Designing a minibinder for a YlbF family regulator

The starting design is a 75-residue, three-helix minibinder that lies against a largely helical target, a YlbF family regulator.

Target sequence: MNVYDEAHALARALKESPEYTTYLALKEKVSENDDLSASINDFQAKQFQLQAQQVLGGEMGSDMMEQIQNLYQILLKDPLAAQYLQAEFAFTRLVSDVYGILGEVIRLGPQE

Starting binder: SDETLFLFRLMLYAEKYLRELKDSSDDSESDEEIRRAAIKLLEYFGSRAADEDFPPELRSAAAVAEPILYDIEHN

Predicted starting complex, target first:
């Protein structure tokens, strides 16, 4: 048994997980609605920019935070959007757990 | 932890945006701002990957991002 065979088996297990299949099904439904897709993409891009500033130490405008919160509240009124965002979070949590398992053996450099 | 998951998701989105914007001919200011933020985030986490207190989820994500950053620097 080699590492690459096991990595492919892991990828298959992820693709078969309820987290992945639920996320993909909702992603497909969202993609069929151009306005909803654009709204979710806009929200996620703004959220990314704000979160990046939080990590990198940049200045954050109160208008941007309020704008993002308003977009989020509007999206949550659409059950499909709410379900999509929840499914994405659940899938990301599963992926994070998998990456954590791999990260335990990734210790590069002579000091580790 | 909730902070580790937050940062992990942020790294995944940084990678996503770099892939999408690399293949795009769109030069909008908003896209360029997203691209710059994504690069800086991946560089920041890459520099942290050797720290003993850096969570293993983020260490793995930084390792996955390394080829992306290399390609950007050399193209």
């Amino acid at each position: 048994m080699n590492v690459y065979d096991e990595a492919h088996a892991l990828a298959r297990a992820l693709k078969e997980s309820p987290e992945y299949t639920t996320y993909l099904a909702l992603k497909e439904k969202v993609s069929e609605n151009d306005d909803l897709s654009a709204s979710i993409n806009d929200f996620q891009a703004k959220q990314f920019q704000l979160q990046a500033q939080q990590v990198l130490g940049g200045e954050m405008g109160s208008d941007m935070m309020e704008q993002i919160q308003n977009l989020y509240q509007i999206l949550l009124k659409d059950p499909l959007a709410a379900q999509y965002l929840q499914a994405e979070f659940a899938f990301t949590r599963l992926v994070s757990d998998v990456y954590g398992i791999l990260g335990e053996v990734i210790r590069l450099g002579p000091q580790e | 932890s909730d902070e580790t998951l937050f940062l992990f998701r942020l790294m995944l989105y940084a990678e996503k945006y770099l892939r999408e914007l690399k293949d795009s001919s769109d030069d909008s200011e908003s896209d360029e701002e997203i691209r710059r933020a994504a690069i800086k985030l991946l560089e920041y986490f890459g520099s942290r990957a050797a720290d003993e207190d850096f969570p293993p989820e983020l260490r793995s994500a930084a390792a996955v991002a390394e080829p992306i950053l290399y390609d950007i620097e050399h193209n």

Binder helices 1 and 2 meet the target around F48, V55 and L56. Helix 1 also reaches target E88 to Y99, while helix 3 rests along target Y99 to I106. All structures and outcomes here are a model's predictions, plausible but unverified by measurement.

Substitutions always refer to the binder, and each trial is compared with the incumbent, the best design so far.

1. Q: Binder E57 touches target G100, while S60 packs against target Y99 and hydrogen-bonds to the backbone of Y99 and G103. Do E57Q and S60L strengthen predicted binding?

A: Yes, and this becomes the incumbent. Q57 adds target Y99, and L60 nestles against target Y99, L102, G103 and I106. Covering this nonpolar patch may outweigh the lost hydrogen bonds, though either substitution could be responsible.

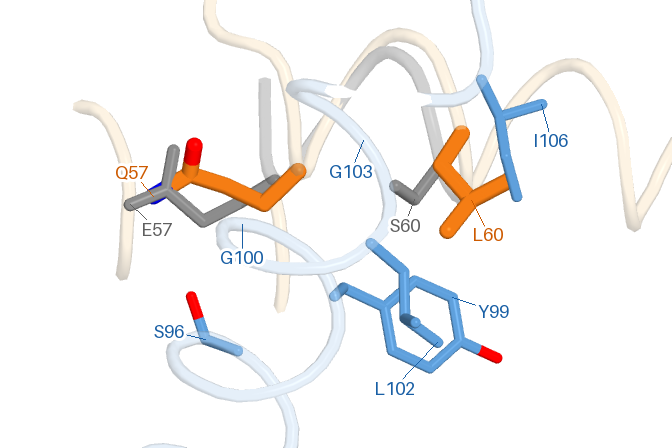
S60L and E57Q near target Y99, G100, L102 and I106, with old side chains gray, new ones orange and target residues blue. Dashes in these pictures mark polar contacts in a single prediction; some don't hold up in repeat predictions, and the text doesn't count them.

2. Q: Binder A37 grazes target F48, A52 and L56; S30 and I72 have no steady contact. If the binder carried S30E, A37I and I72V, would predicted binding get stronger?

A: It would, and all three are carried forward. I37 packs against target F48, Q49 and Q53. E30, although near target D42, forms a salt bridge with K46 and a hydrogen bond with Q49. V72 stays off the interface. Fuller packing and charge pairing may both help.

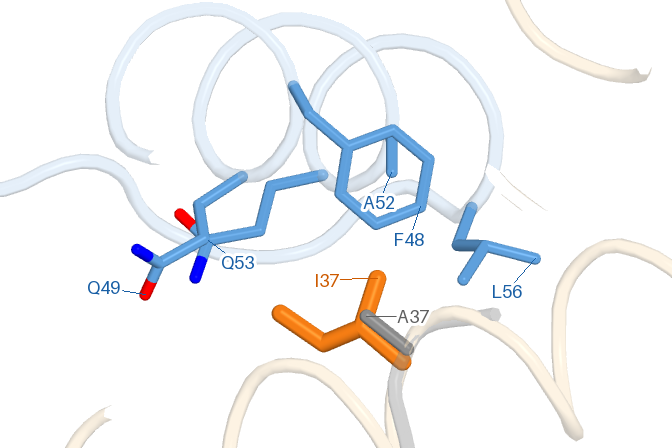
A37I beside target F48, Q49 and Q53.

3. Q: Binder F6 touches target Q51, and L10 sits against target F48, Q51, A52 and V55. Is the F6L, L10K version predicted to be a better binder?

A: No, a poorer one. L6 shifts to target F89, and K10 keeps only Q51 and V55. A charge probably suits this greasy site badly, though F6L may contribute.

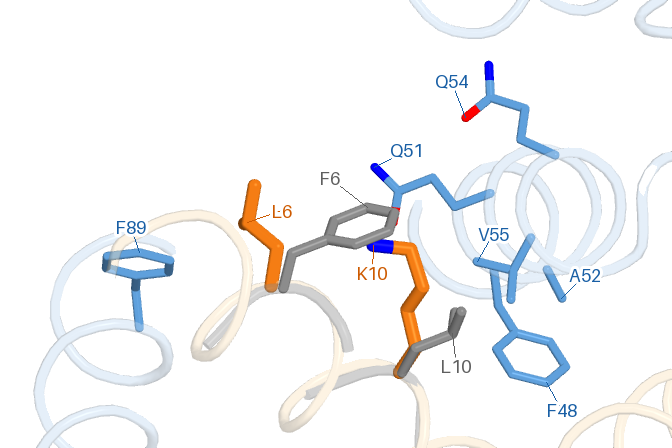
L10K and F6L with target F48, Q51, V55 and F89.

4. Q: Binder L5 touches target F89 and R93; Y13 packs against target F48 and hydrogen-bonds to Q44 and E88. Do L5F and Y13R bring stronger modelled binding?

A: No, it roughly matches the incumbent's. F5 adds target T92 and S96. R13 keeps target F48, forms a salt bridge with E88 and bonds to Q47, perhaps replacing what tyrosine supplied.

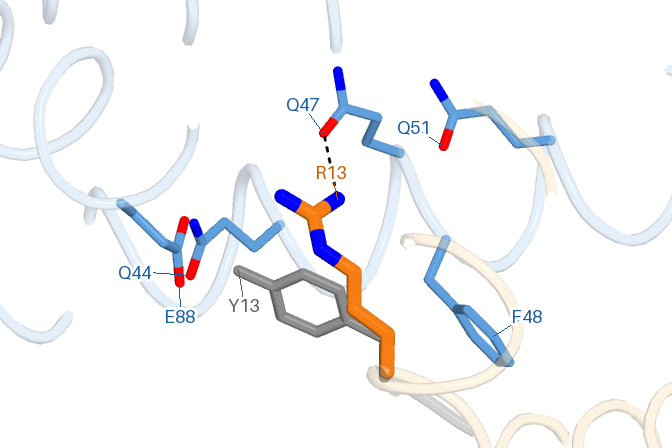
Y13R among target Q47, F48 and E88.

5. Q: Binder F8 lies on target V95, S96 and Y99, and A14 on target F48. With F8N and A14I, would predicted binding get stronger?

A: No, it would weaken sharply. N8 hydrogen-bonds to target S96 but loses V95, while I14 still meets F48. Losing the aromatic ring, crowding alanine's small space, or both could explain it.

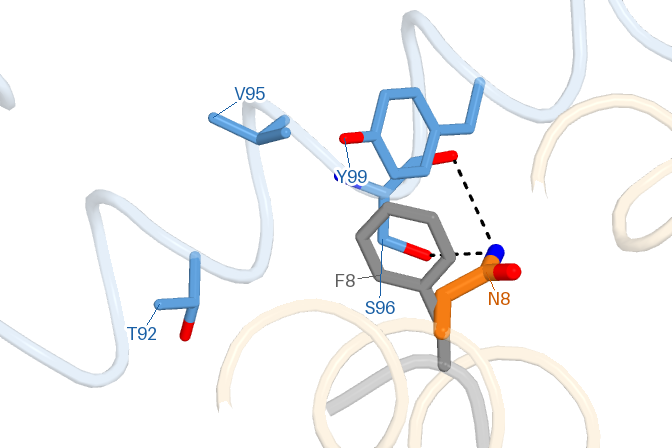
F8N facing target V95, S96 and Y99.

6. Q: Binder E33 only brushes target Q49 and Q53, and A50 sits in a loop without steady contact. Do E33R and A50K make a better predicted binder?

A: No, the two designs are on par. R33 hydrogen-bonds to target Q49, and K50 gains no partner. A bond at the rim probably gains little over one with water.

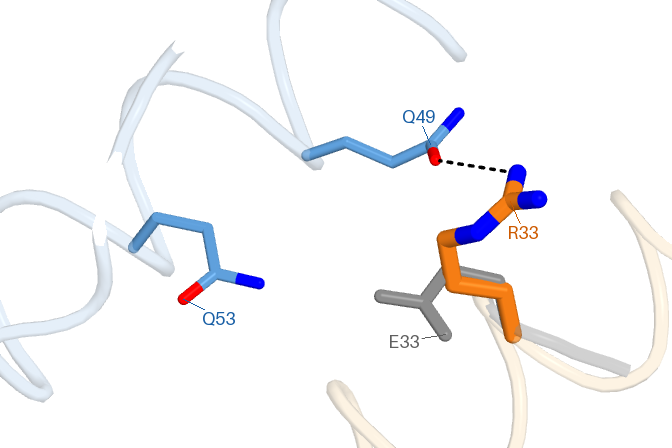
E33R near target Q49 and Q53.

7. Q: Binder A61 touches target Y99, G46 has no steady contact, and E33 remains at the rim. Do E33R, G46V and A61Q strengthen computed binding?

A: No, it stays about level. R33 again bonds to target Q49, Q61 keeps Y99, and V46 stays off the target. The larger side chains at 46 and 61 apparently add nothing useful.

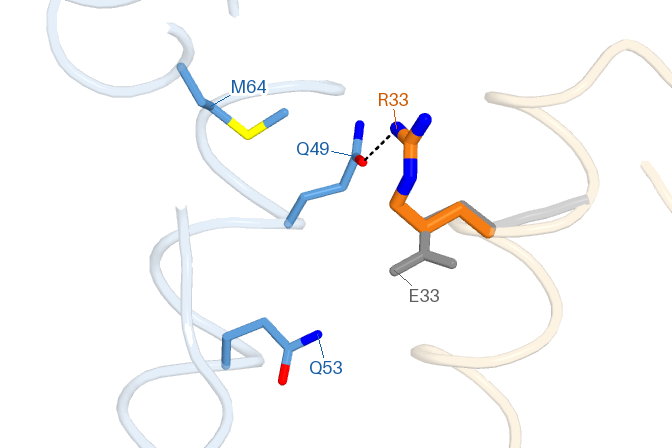
E33R with target Q49, Q53 and M64.

8. Q: Binder I37 packs against target F48, Q49 and Q53, while E33 skims target Q49 and Q53, and K40 skims L56. With E33K, I37L and K40L, would predicted binding improve?

A: No, it would stay about the same. L37 trades target F48 for A52, L40 settles onto L56, and K33 remains marginal. Either branched hydrophobe seems acceptable at 37.

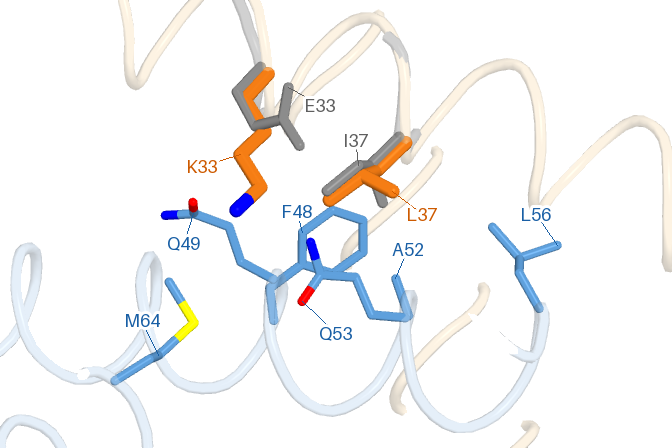
I37L and E33K near target F48, Q49, A52 and Q53.

9. Q: Binder L10 and L41 share target F48, A52 and V55, and E30 pairs with target K46. Is the L10T, E30T, L41R version a better binder in the model?

A: No, it is far poorer. T10 loses target A52 and V55, R41 loses A52 and L56, and T30 loses the salt bridge. Making the nonpolar center more polar is the likely cost, though no single substitution is isolated.

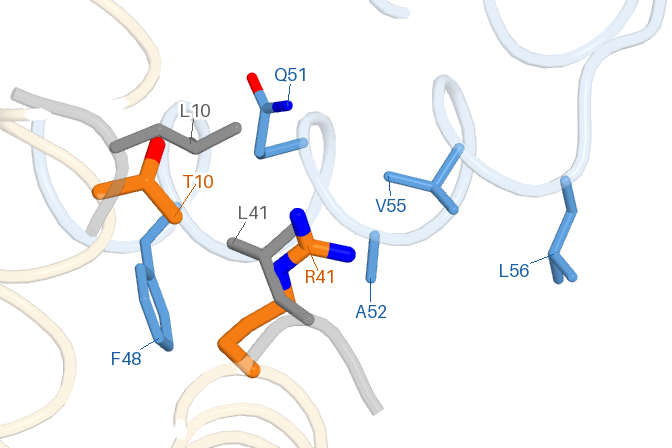
L41R and L10T around target F48, A52, V55 and L56.

10. Q: Binder P56 rests on target G103 and E104, Q57 on target Y99 and G100, and A50 has no partner. Do A50N, P56K and Q57W strengthen predicted binding?

A: No, it weakens greatly. K56 gives up proline's packing and approaches the like charge of target R107. W57 touches the same residues as glutamine, and N50 none. Repulsion or excess bulk may unsettle helix 3.

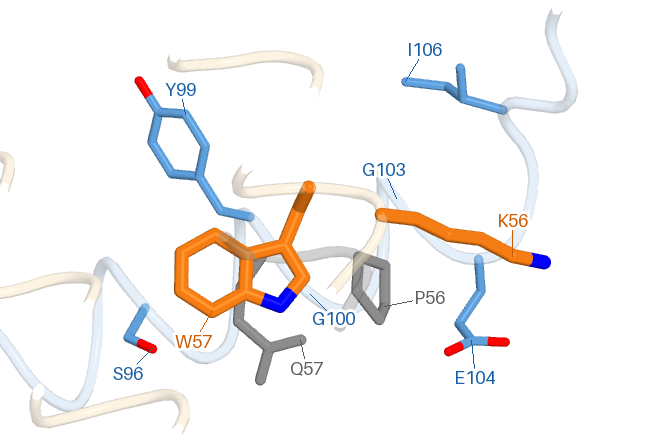
P56K and Q57W along target Y99, G100, G103 and E104.

11. Q: Binder L41 covers target F48, A52, V55 and L56, whereas R35 has no steady contact. With R35K and L41V, would modelled binding get stronger?

A: No, it would hardly change, although V41 retains only target A52 and K35 touches nothing. Remaining nonpolar may matter more at 41 than reaching every neighbor.

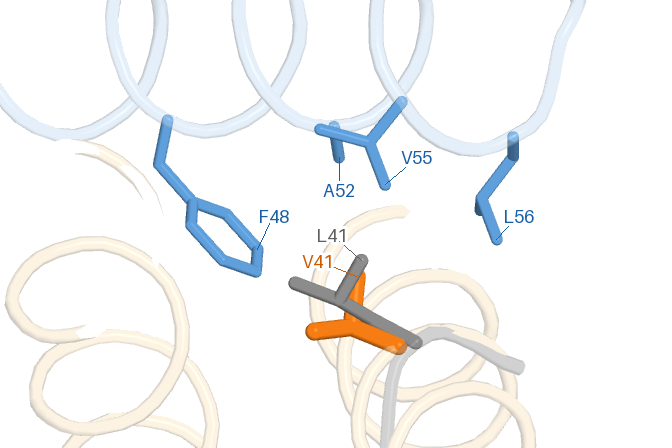
L41V opposite target F48, A52, V55 and L56.

12. Q: Binder Y13 bonds to target Q44 and E88 and touches F48, while E33 grazes target Q49 and Q53. Do Y13H and E33R give a better predicted binder?

A: No, a comparable one. H13 keeps only target F48, and R33 bonds to Q49. Since E33R has made little difference before, tyrosine's hydrogen bonds appear dispensable.

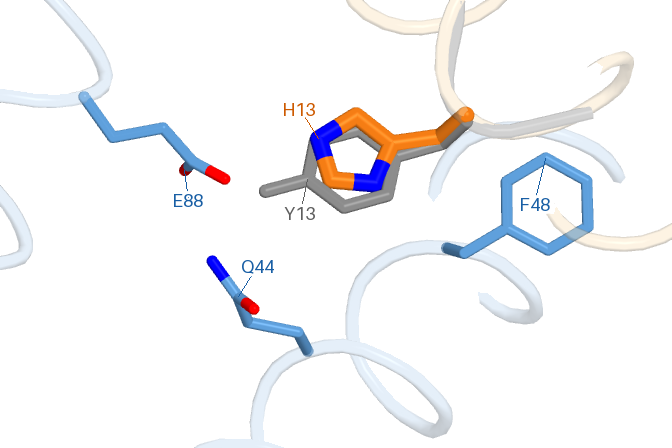
Y13H beside target Q44, F48 and E88.

13. Q: Binder L5 touches target F89 and R93, P56 touches target G103 and E104, and R48 has no partner. Do L5Y, R48K and P56V strengthen computed binding?

A: No, it weakens. Y5 leaves target F89, touches S96 and hydrogen-bonds to D97. V56 adds target G100, while K48 makes no contact. Lost packing on F89 or lost proline rigidity could be responsible.

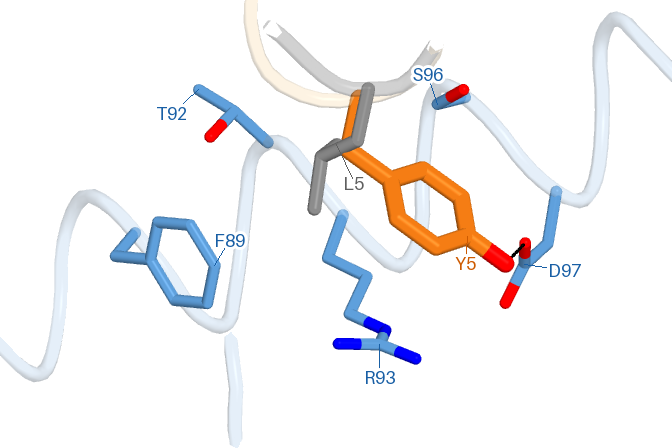
L5Y near target F89, R93, S96 and D97.

14. Q: Binder R9 forms a salt bridge with target E88 and hydrogen-bonds to T92; L41 covers the patch around target F48, and A61 touches Y99. With R9H, L41R and A61M, would predicted binding improve?

A: No, it would fall steeply. H9 replaces the salt bridge with a hydrogen bond, R41 keeps only target V55, and M61 stays on Y99. Arginine at 41 recurs in a large loss while valine was tolerated, suggesting that charge there is harmful.

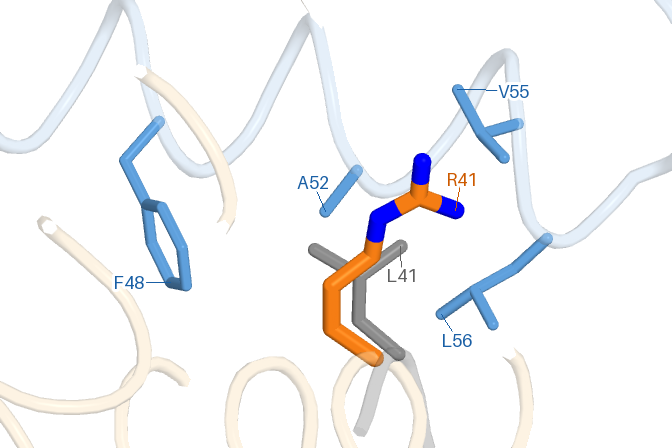
L41R against target F48, A52, V55 and L56.

15. Q: Binder L5 meets target F89 and R93, and L10 meets target F48, Q51, A52 and V55. Is the L5I, L10K version expected to bind better?

A: No, worse. I5 preserves leucine's contacts, but K10 again loses target F48 and A52, making lysine the likelier cause.

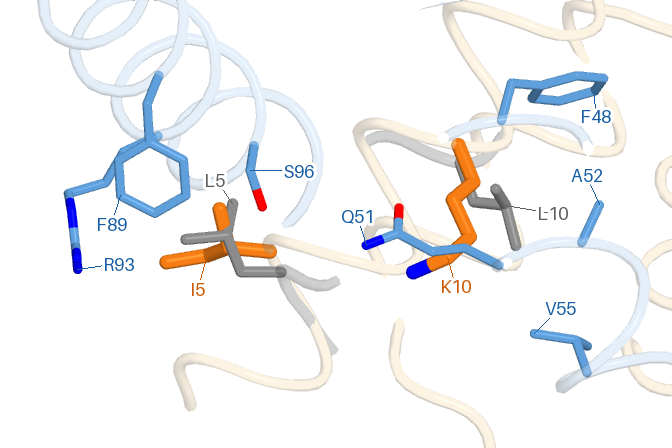
L10K and L5I with target F48, V55, F89 and R93.

16. Q: Binder L5 lies on target F89 and R93, A14 on F48, and A61 on Y99. Do L5Y, A14I and A61F strengthen predicted binding?

A: No, it drops markedly. Y5 keeps its partners and bonds to target T92, I14 stays on F48, and F61 loses Y99. A14I has now accompanied two large losses, hinting at crowding, although it is never tried alone.

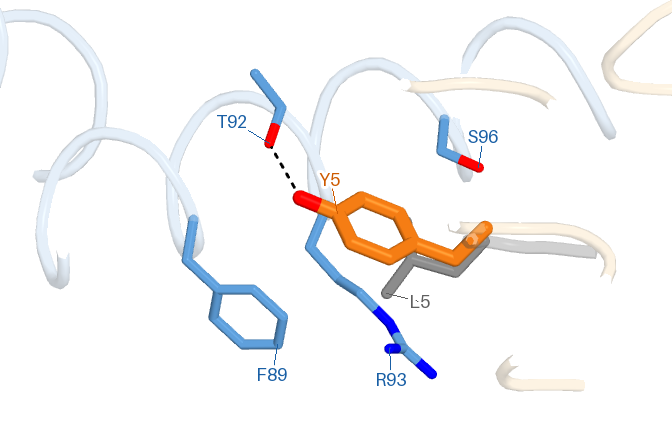
L5Y beside target F89, T92 and R93.

17. Q: Binder Y44 packs against target V55 and L56, and E52 just reaches target E112. With Y44Q and E52I, would modelled binding get stronger?

A: No, it would be much the same. Q44 keeps target L56, and I52 has no steady contact. Binder F45 now touches target V55, perhaps compensating.

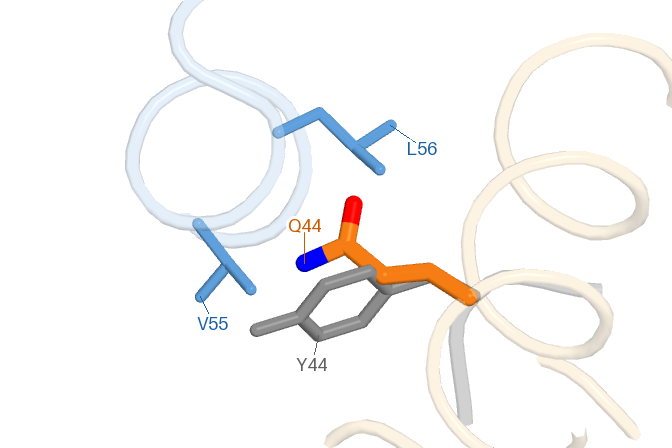
Y44Q next to target V55 and L56.

The best design overall comes from trial 2 and carries S30E, A37I, E57Q, S60L and I72V. It is predicted to bind better than the start, with a confidently modelled interface.

Final binder: SDETLFLFRLMLYAEKYLRELKDSSDDSEEDEEIRRIAIKLLEYFGSRAADEDFPPQLRLAAAVAEPILYDVEHN

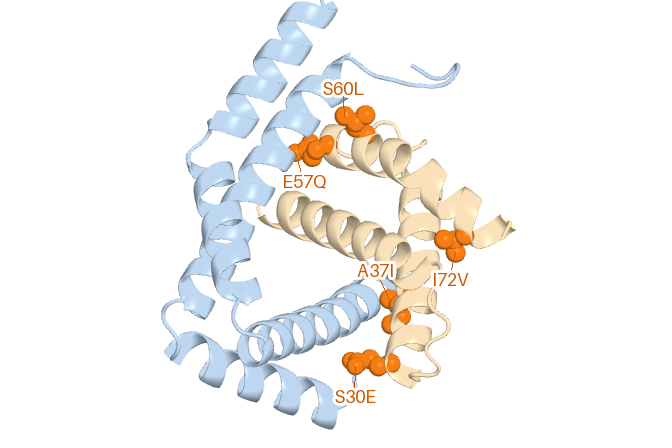
The final complex, with the target pale blue, the binder pale orange and side chains that differ from the start as orange spheres.

What does this target want? The predictions favor nonpolar cover of two patches. Around target F48, A52 and V55, that means leucine at binder position 10, branched hydrophobes at 37 and 41, and a small residue at 14. Around target V95, Y99 and I106, it means phenylalanine at 8 and leucine at 60, with proline at 56 and glutamine at 57 alongside. Binder R9 and E30 supply complementary charges for target E88 and K46. Binder positions 13, 33 and 44 tolerate change without evident gain.

The predictions argue against charge at binder positions 10 and 41, bulk at 14, and a positive side chain at 56 near target R107. Extra hydrogen bonds at the rim show no clear benefit. Because substitutions were tried in groups, each positional preference remains an inference.